A phenylalanine on a helix of the ribosome maturation factor RimM, from a Thermotogota bacterium, marks the site for a 69-residue minibinder. Every structure and outcome described here is computed, and none is measured.

Target sequence: MKVISEEYLVVGRIVKPHGLLGEVKAILPKNIAEIFTSFEEVIIATPAGREIMTTTAKRVRATPKGYLIAFEAISSIEEAERLRNTHIYVKKTSLPKLGEGEYYFFQILDSKVYDEDGEELGHVVDLIETGSNDVAVVRADGGEEKLVPLVKEYVVELNLSKRRIVVKKAAVV

Starting binder: MTEEEIEKLARRFAISWYKKMRQLNPDKSSTKDYYDNLSKEEKEEEKKLALEDLKWFTEEEIEEQLKKK

The two are predicted to dock like this:
């Protein structure tokens, strides 16, 4: 079994079979479910991140507790049963584009962080929500971790495509 | 396997799942509190999922998960 590359992101999980013809009940964000049949490549993988199969979705329909998915590669309850508790991955580049100033968390993770003088502070290893703002956990080369609030007045530059964040020195805690 | 061990695995697997899902949607909830904020019914479901997930892990990997705080 192949380990899933970082080009892919988990977007949901398969809970259990539904019916006799290979449908599965899945948990997905609504914005992903609405375009799910348009993904050209869907990877189903173990919770440990090892690929089981690559397929496409034929149909997705909402229920009160989640979504029912029919996959092209799955046509029986026996096949669907083997997918219980597996994870659903799609390619990061296939995700819907967000509006200006919005980001997916993965776009911020691993970004290099600099101060306004160009000194490298480290890279983002986690985000912590405080209710009003995200706080980046920034790890330096020596393994030290710093908290950097991502508030507008302290962020000089946030470049998602280059994975670069520049902050004022006052932002570093 | 004891009930304490089952809950420890459920907590670790649920938090691991939640960290992965946060990378997609900028949910501003804390990962540290995710499991503890689940209802009793939700925690029972996570325990069932953890037991089912054991088939994907070796005994050595399971022991490693149980040793962590």
């Amino acid at each position: 079994m192949k380990v899933i590359s970082e080009e892919y992101l988990v977007v949901g999980r398969i809970v259990k079979p539904h019916g006799l013809l290979g449908e599965v009940k899945a948990i997905l964000p609504k914005n992903i479910a609405e375009i799910f049949t348009s993904f050209e490549e869907v990877i189903i993988a173990t919770p440990a991140g090892r690929e089981i199969m690559t397929t496409t979705a034929k149909r997705v329909r909402a229920t009160p507790k989640g979504y029912l998915i029919a996959f092209e590669a799955i046509s029986s309850i026996e096949e669907a049963e083997r997918l219980r508790n597996t994870h659903i991955y799609v390619k990061k580049t296939s995700l819907p584009k967000l509006g200006e100033g919005e980001y997916y968390f993965f776009q911020i993770l691993d970004s290099k962080v600099y101060d306004e003088d160009g000194e490298e502070l480290g890279h983002v290893v986690d985000l912590i929500e405080t209710g009003s703002n995200d706080v980046a956990v920034v790890r330096a080369d020596g393994g030290e971790e710093k908290l950097v609030p991502l508030v507008k007045e302290y962020v000089v530059e946030l470049n998602l495509s280059k994975r670069r964040i520049v902050v004022k020195k006052a932002a570093v805690v | 396997m004891t009930e304490e061990e089952i809950e420890k695995l459920a907590r670790r697997f649920a938090i691991s799942w939640y960290k992965k899902m946060r990378q997609l949607n900028p949910d501003k909830s804390s990962t540290k509190d995710y499991y503890d904020n689940l209802s009793k019914e939700e925690k029972e479901e996570e325990k069932k999922l953890a037991l089912e997930d054991l088939k994907w892990f070796t005994e050595e990997e399971i022991e490693e998960q149980l040793k962590k705080k």

Each design alters the parent sequence, meaning the best binder so far. Substituted residues always belong to the binder, and the residues they touch belong to the target.

The first design is Gln23→Trp + Trp56→Glu. Gln23, in helix 1, touches target Leu9 and Phe106 and forms backbone hydrogen bonds with Phe105 and Phe106. Trp56, in helix 3, rests against Thr46, Pro47, Ile52 and Thr86. Under this pair, the interface is predicted to become weaker. No reliable pose emerges, though a carboxylate is probably a poor replacement for a packed ring.

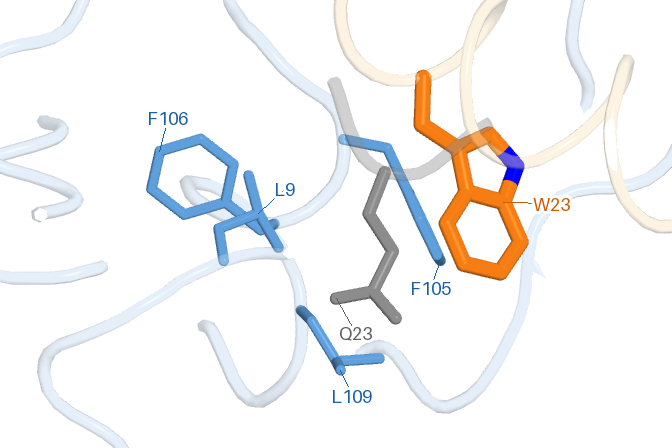
Gln23→Trp beside target Leu9, Phe105 and Phe106, with the old side chain gray, the new one orange and target residues blue. In every panel, a dashed line is a polar contact in that particular model; some don't hold up in repeat predictions, and the text doesn't count them.

Trp56→Tyr changes only the ring lying against Thr46, Pro47, Ile52 and Thr86. If it is made, the binder is expected to bind better, so this becomes the parent sequence. Tyrosine gives up Ile52, keeps the other packing and adds a hydrogen bond to the backbone of target Arg84. That bond plausibly explains the gain, even though binder Lys20 loses its own to target Pro47.

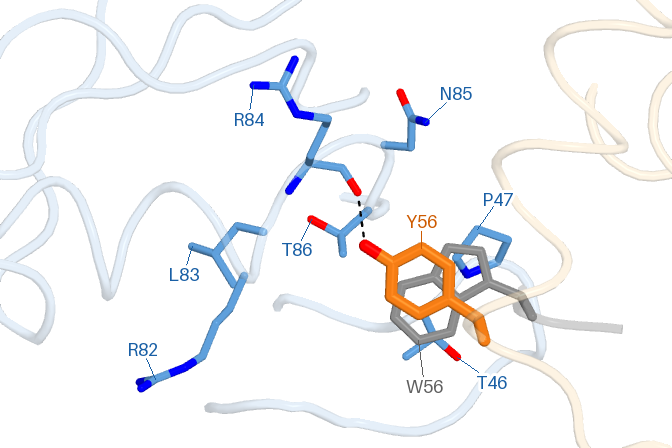
Trp56→Tyr among target Thr46, Pro47, Arg84 and Thr86.

Next comes Arg22→Met + Leu24→Tyr + Ser30→Asn + Phe57→Leu. Arg22 forms a salt bridge with Asp126, which Ser30 grazes. Leu24 nestles among Leu9, Val11, Leu95 and Tyr104, and Phe57 covers Pro47 and Ala48. In the prediction, this mutant looks like a large step backward. Its placement is uncertain, but losing the bridge and crowding a hydrophobic pocket could both contribute.

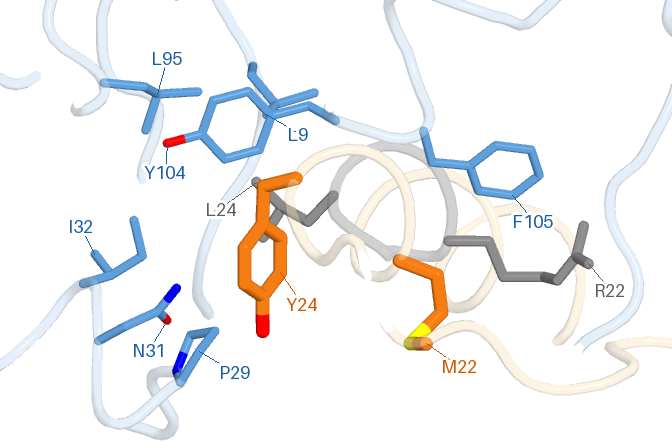
Leu24→Tyr and Arg22→Met near target Leu9, Leu95, Tyr104 and Phe105.

In Met21→Ala + Lys28→Phe + Tyr56→Trp + Phe57→Ile, Met21 starts against Val10 and Val11, Lys28 brushes Ile128 and Glu129, and both rings meet Pro47. Under these substitutions, the modelled interface becomes much weaker. The new contacts are unclear, but alanine offers little packing surface, and tryptophan undoes the earlier gain.

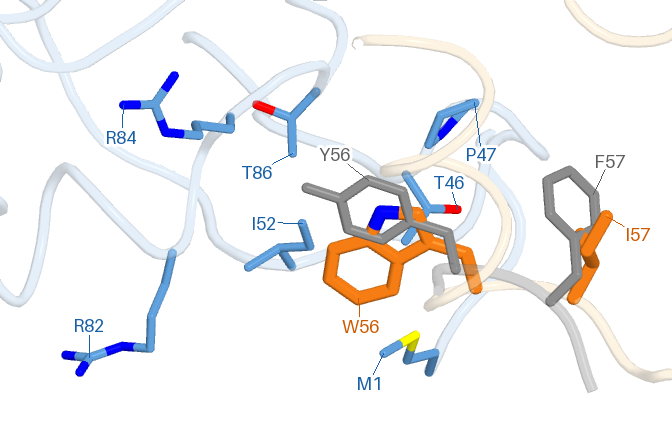
Tyr56→Trp and Phe57→Ile near target Thr46, Pro47, Ile52 and Thr86.

Asp53→Glu + Phe57→His alters two residues that lean on Pro47, the second also reaching Ala48. If both changes are made, the binder is predicted to bind far worse. It finds no dependable pose. Histidine may be too polar for this nonpolar loop, or glutamate too long to fit beside it.

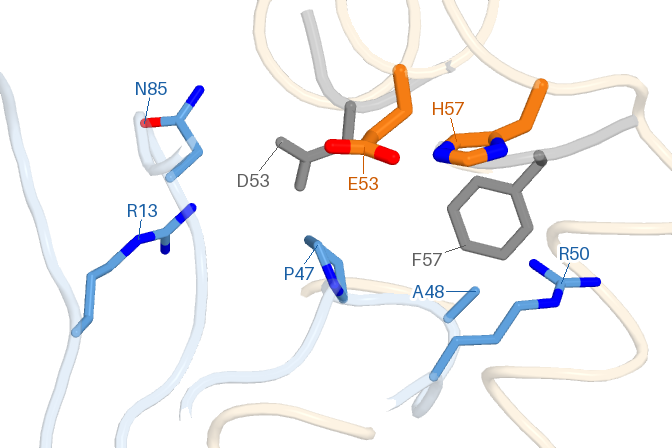
Asp53→Glu and Phe57→His, overlaid on the parent's pose, near target Arg13, Pro47 and Ala48.

Lys20→Arg exchanges one positive side chain for another where helix 1 touches Val10. The computed result looks like a wash, and lysine stays. Arginine retains Val10 and adds hydrogen bonds to His87 and Tyr89. Such bonds may only repay the cost of displacing water, so extra contacts need not mean a better design.

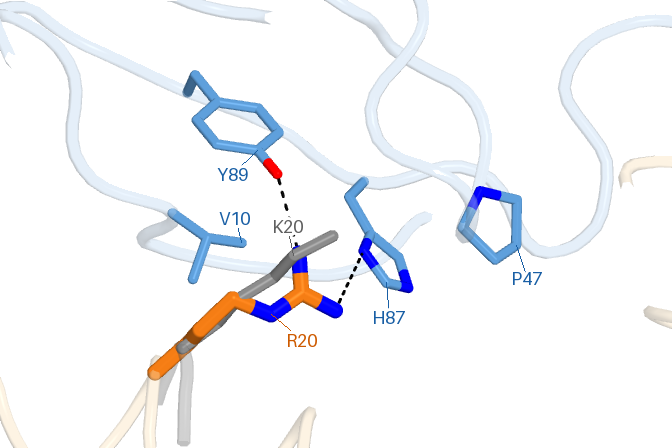
Lys20→Arg beside target Val10, His87 and Tyr89.

Now consider Arg22→Gln + Lys28→Arg + Thr31→Glu + Asp53→Pro. Arg22 bonds to Asp126 and the Leu127 backbone, Lys28 and Thr31 skim the same strand, and Asp53 touches Pro47. Under this set, the interface is expected to become much weaker. With no trustworthy pose, chemistry supplies the suspects: a positive charge is lost and a negative one added near Asp126, while proline may distort helix 3.

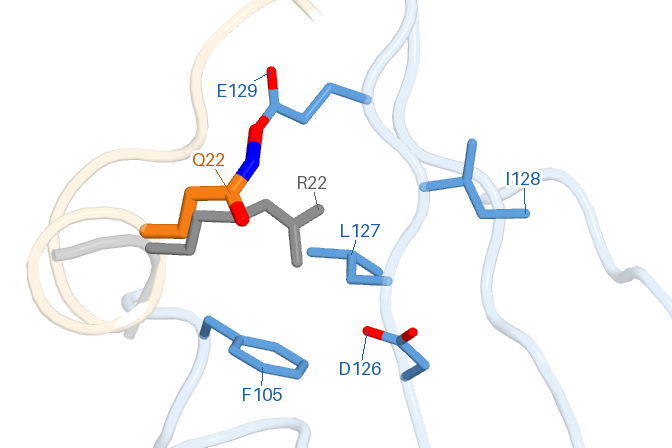
Arg22→Gln near target Phe105, Asp126 and Leu127.

Gln23→Phe + Leu24→Ala + Leu49→Phe + Glu52→Leu involves two helices. Gln23 and Leu24 share the patch around Leu9, Leu49 grazes Arg13 and Asn85, and Glu52 hydrogen-bonds to Asn85. If these changes are made, the binder is predicted to bind about equally well, and the parent sequence stands. The pose, however, shifts. Binder Phe23 meets Tyr104 and Ala24 makes little contact, while Phe49 spreads over Arg13, Pro47, Asn85, Thr86 and His87, and Leu52 reaches Thr46 and Pro47. New packing from helix 3 seems to offset losses from helix 1.

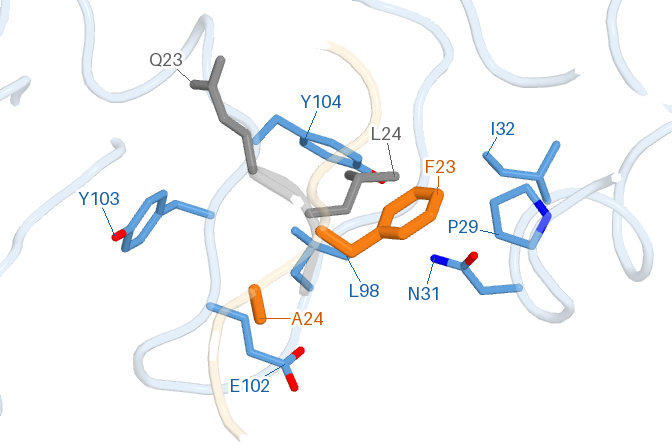
Gln23→Phe and Leu24→Ala near target Tyr103 and Tyr104, with the parent overlaid on the new pose.

Arg22→Trp + Glu52→Gly replaces the partners of target Asp126 and Asn85. As modelled, the mutant looks like a step backward. Its pose is unresolved, but tryptophan cannot form a salt bridge, and glycine tends to loosen helices.

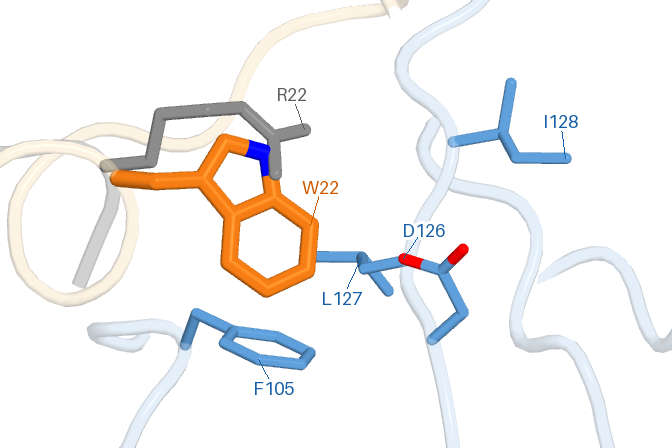
Arg22→Trp beside target Phe105, Asp126 and Leu127.

The next design is Met21→Glu + Gln23→Glu + Asp27→Arg + Glu61→Leu. Met21 and Gln23 lie on hydrophobic residues including Val11 and Leu9, Asp27 pairs backbones with Glu129, and Glu61, in helix 4, forms a salt bridge with Arg50. Under these changes, the predicted interface becomes far weaker. No clear pose results, and placing two acids against a greasy surface is one likely cause.

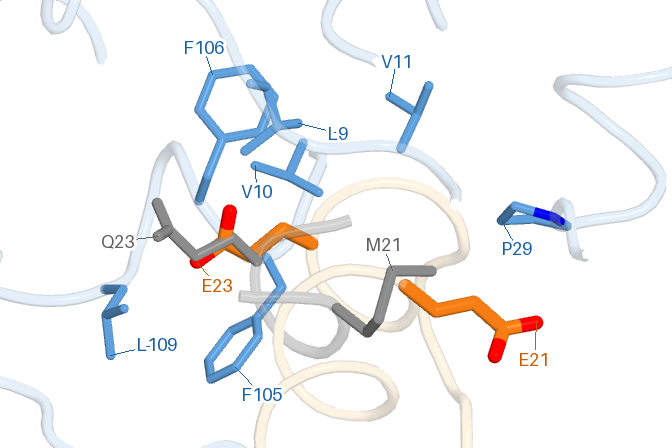
Gln23→Glu and Met21→Glu near target Leu9, Val11 and Phe106.

Arg22→Leu + Pro26→Lys + Asp27→Val + Glu61→Tyr changes the partners of Asp126 and Arg50, along with two loop residues that contact Glu129. If it is made, the binder is expected to bind much worse. The variant cannot be placed reliably, but it lacks the charges for both salt bridges, which may explain part of the drop.

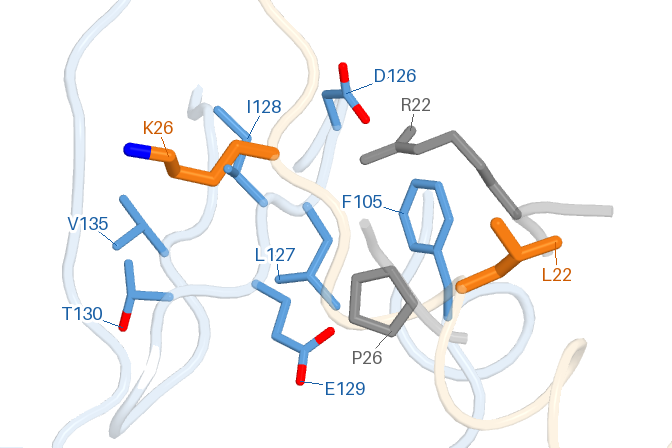
Pro26→Lys and Arg22→Leu, overlaid on the parent's pose, near target Asp126, Leu127 and Glu129.

In Lys20→Asn + Gln23→Thr + Lys55→Gln + Tyr56→Asp, Lys20 starts on Val10, Gln23 on Leu9 and Phe106, and Tyr56 on Thr46, Pro47 and Thr86. Lys55 has no lasting partner. This mutant looks like a major step backward in the prediction. Its contacts are uncertain, though an acid again replaces the ring at position 56, making lost packing a reasonable suspect.

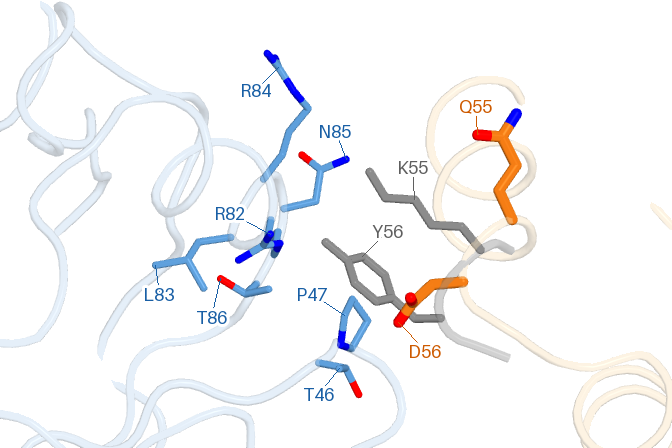
Tyr56→Asp and Lys55→Gln, overlaid on the parent's pose, near target Pro47, Arg84 and Thr86.

Take Ile15→Leu + Gln23→Leu + Glu52→Asp + Asp53→Lys. Ile15 makes no consistent contact, Gln23 lies on Leu9 and Phe106, Glu52 bonds to Asn85, and Asp53 touches Pro47. Under this set, the interface is predicted to become stronger, and all four substitutions enter the parent sequence. Leu23 keeps the backbone bonds and adds packing against Phe105. Asp52 and Lys53 retain their predecessors' partners, while binder Pro26 leaves Glu129. Leucine plausibly suits the hydrophobic patch better, although its effect is not isolated.

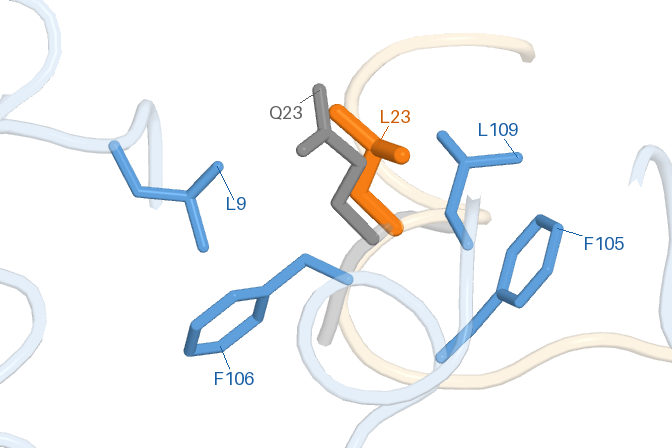
Gln23→Leu among target Leu9, Phe105 and Phe106.

Met21→Phe + Pro26→Gly + Asp27→Ser + Leu49→Thr follows. Met21 now touches Val11 and Pro29, Pro26 rests on Leu127, Asp27 skims Leu127 and Glu129, and Leu49 meets Asn85. If these changes are made, the binder is expected to bind better, and they are carried forward. Phe21 extends its reach to Gly12 and Ser27 pairs backbones with Glu129, while Gly26 and Thr49 make only light contact. Binder Leu24 gains Pro29 and a backbone bond to Phe105, and Lys20 regains its bond to Pro47, though Leu23 stops packing against Phe106. A larger side chain and a more flexible loop may together let helix 1 settle.

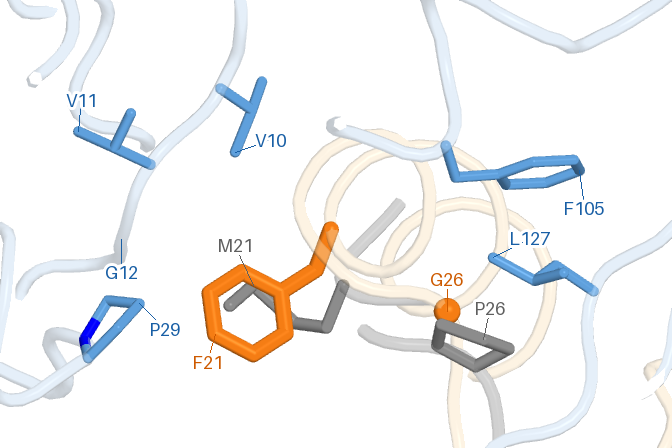
Met21→Phe and Pro26→Gly near target Val11, Gly12, Pro29 and Leu127.

Ser16→Asp + Phe57→Tyr changes a residue with no regular partner and the ring covering Pro47 and Ala48. As computed, the mutant looks like an improvement, and both substitutions are kept. Tyr57 preserves the packing, and Asp16 only brushes Pro47 and His87, so local contacts do not explain the gain. It may be indirect, since binder Arg22 now leans on Phe105 and Thr31 hydrogen-bonds to Asp126.

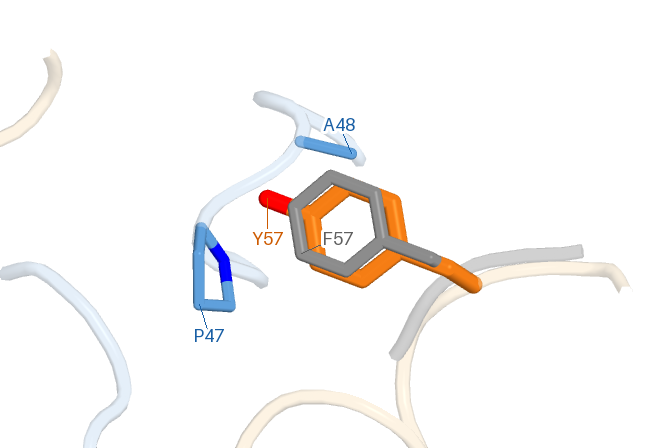
Phe57→Tyr against target Pro47 and Ala48.

This design is the best overall, with a confidently predicted interface that ranks far above the starting one. It carries Ile15→Leu + Ser16→Asp + Met21→Phe + Gln23→Leu + Pro26→Gly + Asp27→Ser + Leu49→Thr + Glu52→Asp + Asp53→Lys + Trp56→Tyr + Phe57→Tyr.

Final binder: MTEEEIEKLARRFALDWYKKFRLLNGSKSSTKDYYDNLSKEEKEEEKKTALDKLKYYTEEEIEEQLKKK

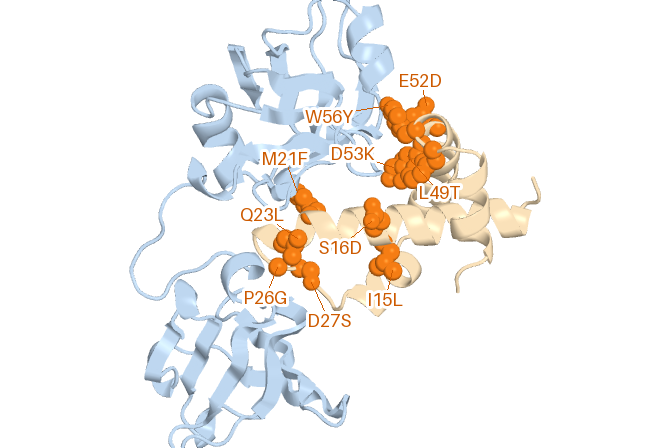
The final complex, with the target pale blue, the binder pale orange and side chains that differ from the start as orange spheres.

For this target, the predictions favor a hydrophobic face on binder helix 1. Trp17 (never varied), Phe21, Leu23 and Leu24 cover the target's Leu9 to Gly12 strand, Pro29 and the rings of Tyr104 to Phe106, with backbone hydrogen bonds alongside. Binder position 20 accepts lysine or arginine. Around target Pro47, the predictions favor aromatic residues at binder positions 56 and 57, and tyrosine at 56, which both packs and hydrogen-bonds, is the only gain shown in isolation.

Polar contacts complete the modelled interface: binder Arg22 and Thr31 meet target Asp126, Ser27 and Lys28 meet Glu129, Asp52 meets Asn85, and Glu61 meets Arg50. The predictions discourage replacing Arg22 or Glu61, putting acids at positions 21, 23 or 56, and using leucine, isoleucine or histidine at 57, although each of these warnings rests on designs with several substitutions at once.